Q: The target is a 2Fe-2S ferredoxin from Pseudomonadota: MTVRLRAHHLLCVLTYVGKGYSAAFIANYDGIAERLRRGEDILIVSGPDDICAPLLGEPEPHCLRESAAERDRLAARDVEQLLGRPIRVGASLSLDAATLASMRAAFSAGLTREACQGCEWAGLCTTVAINTYRDTRV

The starting nanobody, numbered sequentially, is: EVQLVESGGGLVQPGGSLRLSCVGSGRAFRYLAVGWYRQAPGQEPEFLARILLVGGADYADSVKGRFTISRDLAKSTVYLQMDYLKPEDTAVYYCNAGGLYGRGSAWGQGTQVTVSS

The two are predicted to dock like this:
């Protein structure tokens, strides 16, 4: 049982509080968040991932934009340095307590957020981090 | 910008112990994974141990049970305690921040460990 995530979604899950593009998107994300909370492994993928699934029926899905691919590149770079292991398509990892705490600390310090530039959710993610990740579902 | 300085290498008899230190600078250092690697002449670098900000230590099978990685955040220092040293542990030991795979990773200068019978 493996959650398929693109690299920049490794950052998004840190601050997920049940808000998103649509009710269908949120319902899907909640299911994925539960699987991650239970310790399911993550497989890094390119392009649309399990979180993106409800958006693929839209006229211009956000997850198919070139900006999403660039966010993946930036996030992969930053998270590789943070964890000291490969974050590339085909890599596997889990978000155990130490990994999650380390990622959240670096996120709060601004070290992994180049991928957030231009993201419409960046302000919310900052607020969640400032509030010490209260109410996050992962 | 992260800079690293290793120390603690030296000559030791088989069965002996050494503690290596990796002192890091730069704001990012405390957040990055820090690992120890070693390289004998003519060989590829060998991963030994890695530690995250909030614990989470990993070890290569070749050193598990003999080597212990630890981190003192207040001193910006990562240690490698090496016990029960063997001649095959002879190598230059390097610390690394940011991992072998990441762009912008930082390496120390290396410290020689020699275990002679």
């Amino acid at each position: 049982m493996t959650v398929r995530l693109r690299a920049h979604h490794l950052l998004c899950v840190l601050t997920y509080v049940g808000k998103g593009y649509s009710a269908a998107f949120i319902a899907n994300y909640d299911g994925i968040a539960e699987r991650l909370r239970r310790g399911e492994d993550i497989l890094i993928v390119s392009g649309p991932d399990d979180i993106c699934a409800p958006l693929l029926g839209e006229p211009e899905p956000h997850c198919l934009r070139e900006s999403a691919a660039e966010r993946d590149r930036l996030a992969a770079r930053d998270v590789e340095q943070l964890l000291g292991r490969p974050i590339r398509v085909g890599a596997s990892l889990s978000l155990d307590a130490a990994t999650l705490a380390s990622m959240r600390a670096a996120f709060s310090a601004g070290l992994t957020r180049e991928a957030c530039q231009g993201c419409e959710w960046a302000g919310l993610c900052t607020t969640v981090a400032i509030n010490t990740y209260r109410d996050t579902r992962v | 910008e992260v800079q690293l300085v290793e120390s603690g290498g030296g000559l030791v008899q088989p069965g002996g112990s050494l503690r290596l230190s990796c002192v890091g600078s730069g704001r990012a250092f405390r957040y990055l994974a820090v690992g120890w690697y070693r390289q004998a002449p003519g060989q590829e670098p060998e991963f030994l141990a890695r530690i995250l900000l909030v614990g989470g230590a990993d070890y290569a099978d070749s050193v598990k049970g003999r080597f212990t990685i630890s981190r003192d955040l207040a001193k910006s220092t990562v240690y490698l305690q090496m016990d029960y040293l063997k001649p095959e542990d002879t190598a230059v030991y390097y610390c690394n921040a940011g991992g072998l795979y990441g762009r912008g990773s930082a390496w120390g200068q290396g410290t020689q460990v020699t275990v002679s019978s």

A: All structures and binding outcomes here are computed rather than measured.

Q: Do the binder replacements V54W and G98L make it better or worse?

A: Much worse, by prediction. V54 in CDR2 contacts target A101 and S102, while G98 in CDR3 grazes target E80, Q81 and G84. The variant cannot be placed reliably; either larger side chain might crowd the interface.

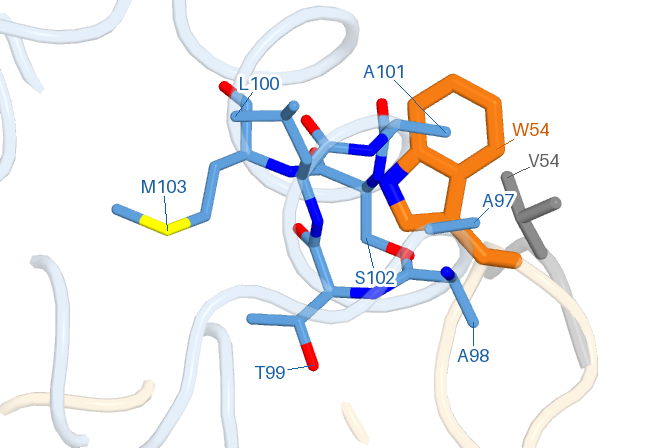
V54W overlaid on the earlier pose near target A101 and S102, with the old side chain gray, the new orange and target residues blue. Here and below, any dashes link polar atoms that lie close in one sampled model; the description keeps to bonds found in a majority of the models.

Q: What happens to binding with Y31F and A33T?

A: It probably deteriorates sharply. In CDR1, Y31 rests against target A105, A106, A109 and L111, while A33 touches target L83 and hydrogen-bonds to L82, backbone to backbone. No dependable pose emerges, so the lost hydroxyl and the branched threonine are both suspects.

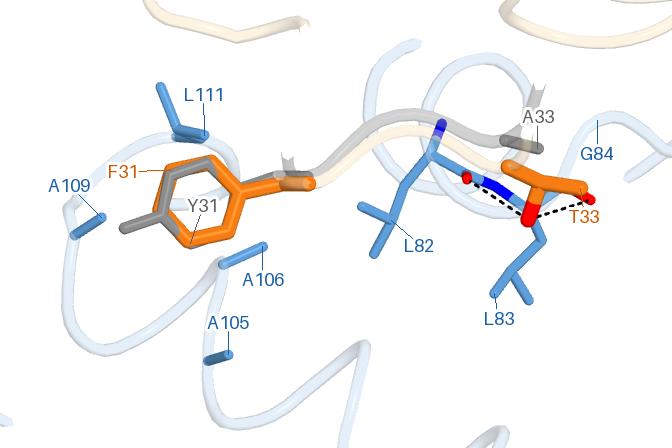
Y31F and A33T beside target L82, L83, A105 and A109.

Q: Identify the impact of L32N and L52M on binding strength.

A: Predicted strength decreases. L32 in CDR1 lies against target Q81, and L52 in CDR2 against target L83. Polar asparagine or flexible methionine may fit less well, but their placement is uncertain.

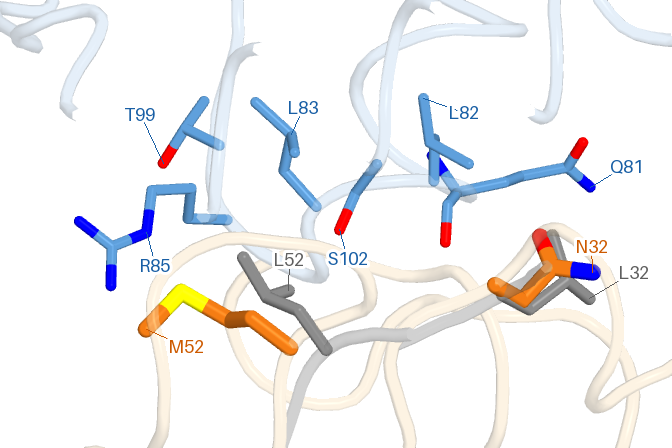
L32N and L52M overlaid on the earlier pose near target Q81 and L83.

Q: Is the variant with V54K and G99N a stronger binder?

A: No, it is predicted to be far weaker, with no clear pose. Lysine brings charge where valine meets the methyl group of target A101, and asparagine adds bulk where CDR3 brushes target G84. Either could be responsible.

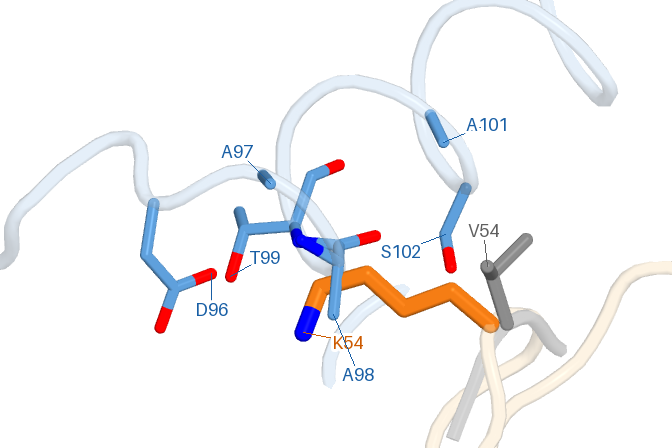
V54K overlaid on the earlier pose near target A98, A101 and S102.

Q: If the binder carried L52Y, would binding get stronger?

A: No, it is expected to weaken greatly. Leucine makes a hydrophobic contact with target L83. Tyrosine's ring may be too large for that spot, though there is no reliable pose to confirm this.

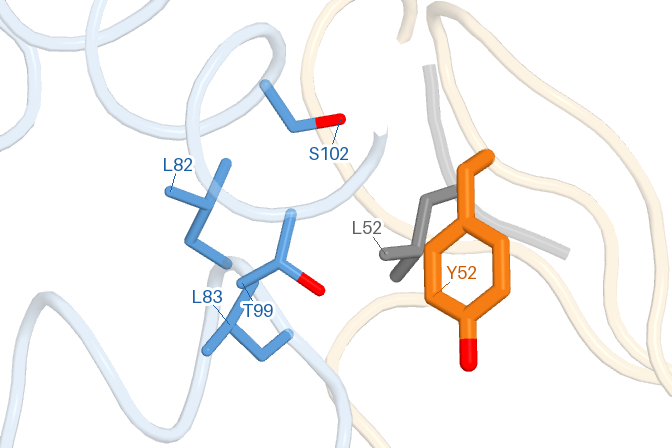
L52Y beside target L83, T99 and S102.

Q: Do Y31K and Y101F make a better or a worse binder?

A: A much worse one in the prediction, without a settled pose. Lysine puts charge where Y31 covers the target's nonpolar patch, a plausible cause. However, CDR3's Y101, which lies against target P86, also loses its hydroxyl.

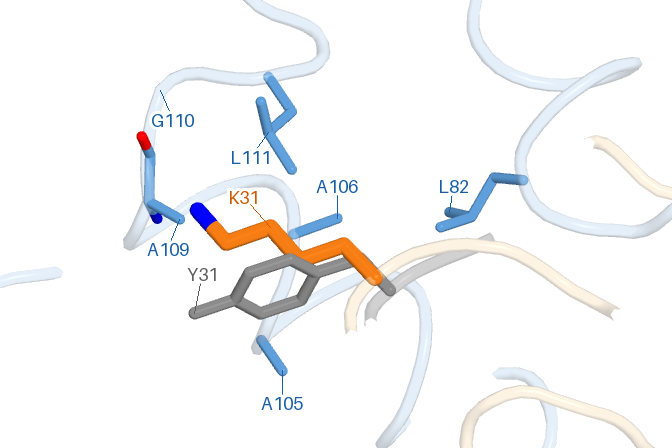
Y31K overlaid on the earlier pose near target A105, A106, A109 and L111.

Q: What happens when the binder carries R27V?

A: Binding probably deteriorates. R27 in CDR1 hydrogen-bonds to the backbone of target A109. Valine's side chain cannot do that and finds no lasting contact, which likely explains the loss.

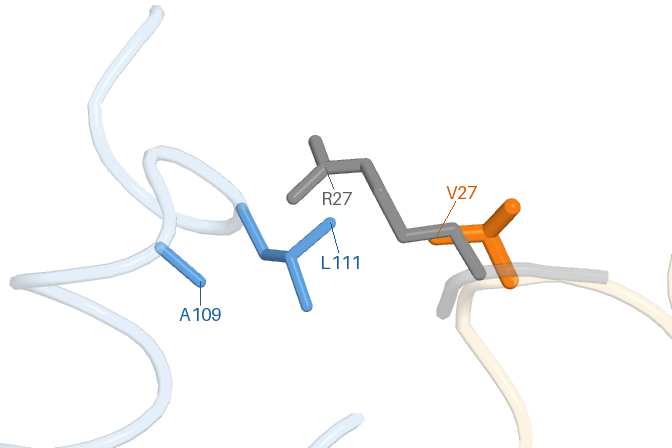
R27V beside target A109 and L111.

Q: How do Y31R and G56Y affect binding strength?

A: Computed strength falls steeply, and the pose is unresolved. Arginine may suit Y31's nonpolar patch poorly, or tyrosine may crowd the spot where G56 in CDR2 skims target A98.

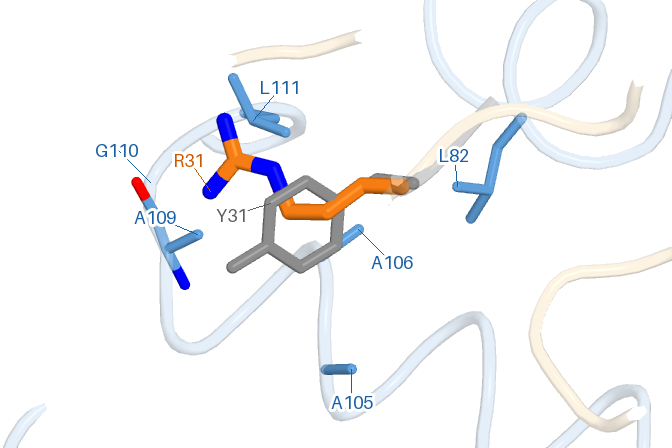
Y31R overlaid on the earlier pose near target A105, A109 and L111.

Q: Is the R50Y variant stronger?

A: No, it is modelled as far weaker. R50 in CDR2 lies against target G84 and hydrogen-bonds to its backbone, despite the like charge of target R85 nearby. A rigid ring may not fit against this loop, though its position is uncertain.

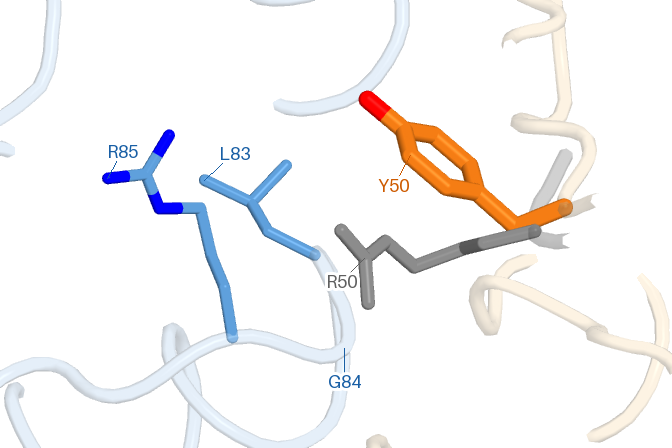
R50Y beside target L83, G84 and R85.

Q: Would L32Q strengthen binding?

A: No, predicted binding weakens. Glutamine trades leucine's packing against target Q81 for a hydrogen bond to it, which perhaps fails to repay the cost of shedding water.

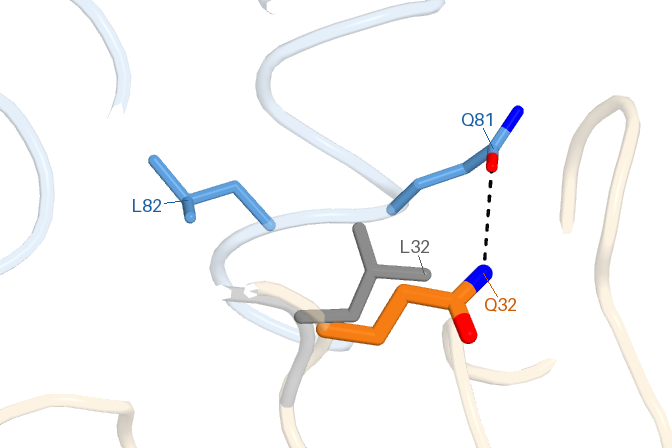
L32Q beside target Q81 and L82.

Q: Does V54Y make the binder better or worse?

A: Better, by prediction, so this variant replaces the start as the running best. Tyrosine keeps the contact with target A101 and reaches A105, although the backbone hydrogen bond to target S102 goes. Binder L52 also gains contact with target A98. Wider coverage of this helix may explain the gain.

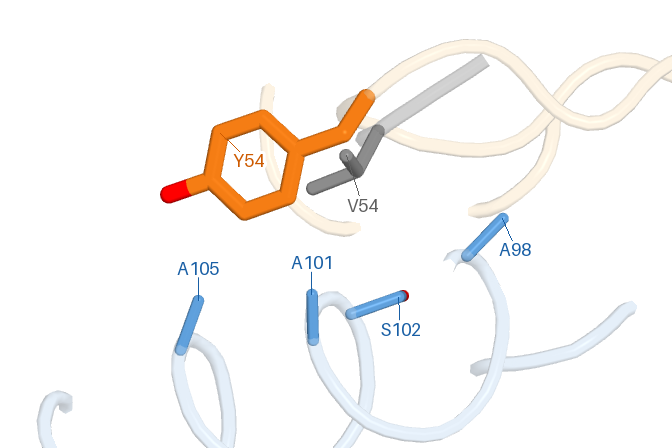
V54Y beside target A98, A101, S102 and A105.

Q: What happens on adding Y31T to that running best?

A: Binding probably deteriorates severely, and no trustworthy pose remains. Threonine seems too short to cover target A105, A106, A109 and L111 as the ring does.

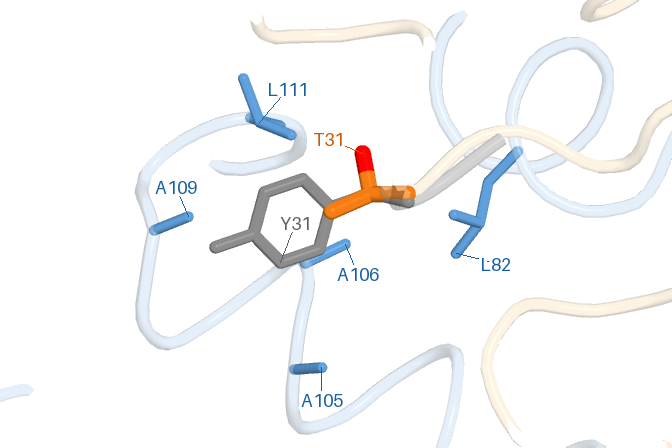
Y31T beside target A105, A106, A109 and L111.

Q: Identify the impact of L32K, G56F and G104N.

A: Predicted strength drops sharply. L32 now touches target Q81 and L82, G56 grazes target A98, and the backbone of CDR3's G104 hydrogen-bonds to target Q81. New charge or bulk could disturb these, but the variant's geometry is too uncertain to say.

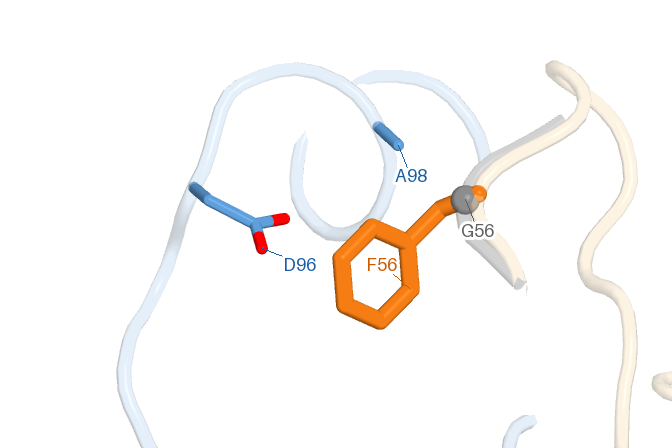
G56F overlaid on the earlier pose near target D96 and A98.

Q: Is the variant with L32G, G99N and G104S stronger?

A: No, it is computed to be much weaker and cannot be positioned reliably. It removes leucine's side chain from target Q81 and L82 and enlarges glycines near target G84 and Q81. These effects cannot be separated.

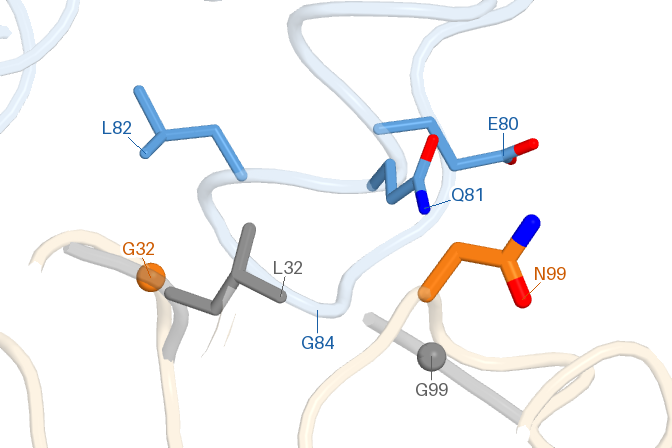
L32G and G99N beside target Q81, L82 and G84.

Q: If the binder carried L52I and L100T, would binding get stronger?

A: Yes, it is predicted to, and both join Y54 in the running best. Position 52 shifts from target A98 and T99 to L83, while CDR3 position 100 has no persistent contact before or after. Binder A33 and Y54 gain backbone hydrogen bonds to target Q81 and S102 respectively, and binder L53 meets S102, though G104 loses its bond. Isoleucine's shape may seat CDR2 better, but neither replacement is tested alone.

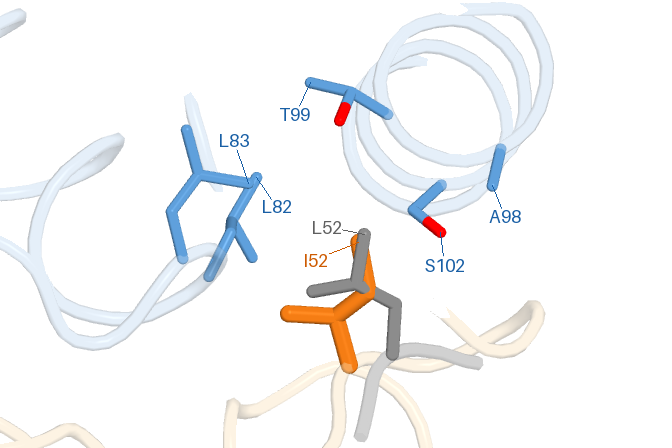
L52I beside target L83, A98 and T99.

Q: Do R50L and G56S make it better or worse?

A: Neither; predicted binding stays comparable, and the running best stands. Leucine still touches target G84, losing both the hydrogen bond and the like-charge pairing with target R85, which may cancel out. Position 56 has no stable contact either way, and binder Y54 trades target A105 for A98.

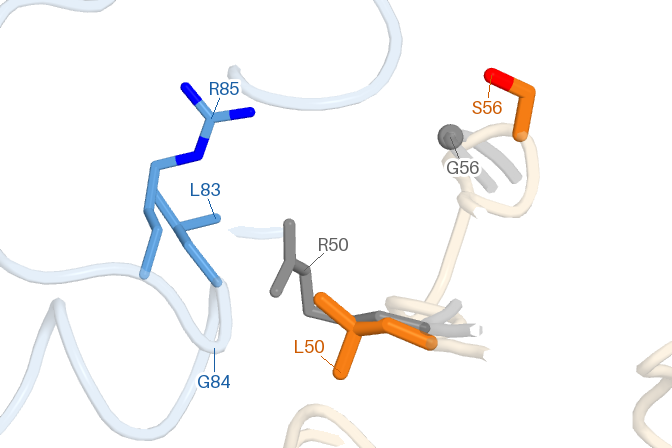
R50L and G56S with target L83, G84 and R85.

Q: What happens with R50L, G56S and S105G together?

A: Binding probably improves, and all three enter the running best. L50 again touches target G84, and S56 stays free. Only S105G in CDR3 distinguishes this from the previous variant, so it appears to tip the balance. Serine grazes target Q81 and glycine makes no lasting contact, but its flexibility may let binder T100 settle, as it now does, against target G84, R85 and P86. That apparently outweighs losing A33's bond to target L82, Y54's contact with target A105 and binder R103's with target R77.

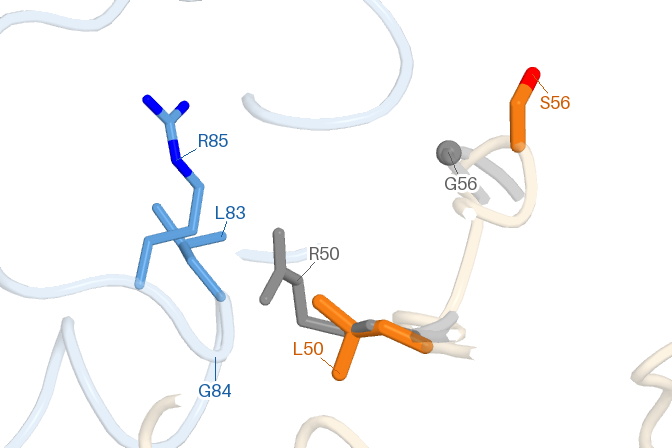
R50L and G56S from this variant, with target L83, G84 and R85.

Q: How do A33I, I52L and G55S affect binding strength?

A: Predicted strength decreases greatly, leaving no credible pose. A33 and I52 both touch target L83, and G55 in CDR2 brushes target A98 and S102. Since earlier designs tolerate L52, added bulk at 33 or 55 seems the likelier cause.

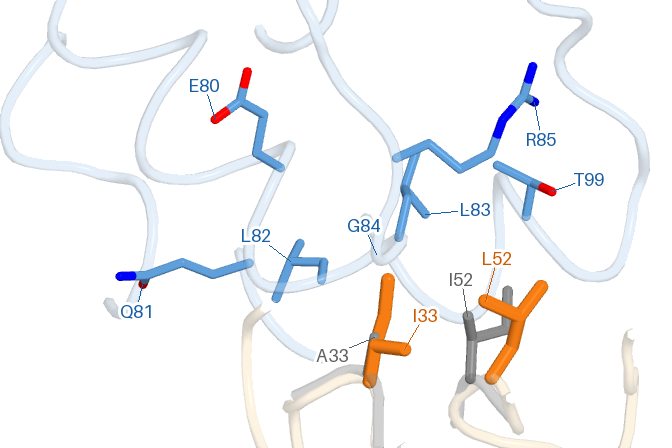
A33I and I52L overlaid on the earlier pose near target Q81, L82 and L83.

Q: Which design is best overall?

A: The one carrying R50L, L52I, V54Y, G56S, L100T and S105G, with a confidently modelled interface and far better predicted binding than the start: EVQLVESGGGLVQPGGSLRLSCVGSGRAFRYLAVGWYRQAPGQEPEFLALIILYGSADYADSVKGRFTISRDLAKSTVYLQMDYLKPEDTAVYYCNAGGTYGRGGAWGQGTQVTVSS

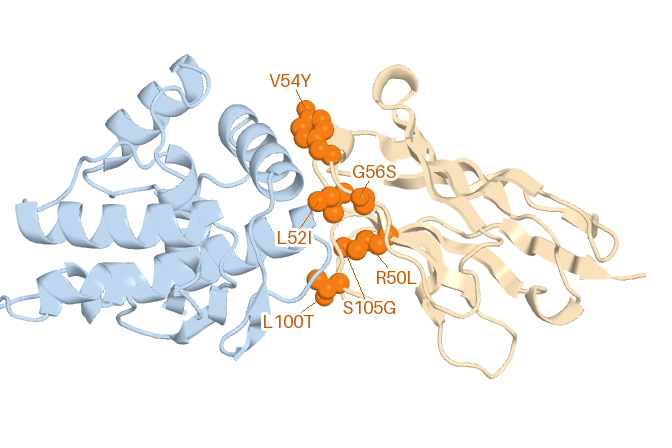
The final complex, with the target pale blue, the binder pale orange and changed side chains as orange spheres.

Q: What does this target want from a binder?

A: The predictions favor nonpolar coverage of its alanine-rich helix and the stretch around L83, supported by hydrogen bonds involving backbone. In the binder's CDR1, that means arginine at 27 to reach target A109, tyrosine at 31 over the neighboring hydrophobic patch, leucine at 32 against target Q81, and a small alanine at 33 beside target L83.

In CDR2, they favor a branched aliphatic residue at 52 against target L83 and tyrosine at 54 along the helix, with arginine or leucine at 50. In CDR3, T100 and Y101 cover the target's G84 to P86 loop, apparently helped by glycine at 105.

They disfavor tyrosine at 50 or 52, valine at 27, threonine at 31 and glutamine at 32. Positive charge at 31 or 54, tryptophan at 54, and bulk at 33 or glycines 55, 98, 99 and 104 also look risky, though that evidence comes only from combined replacements.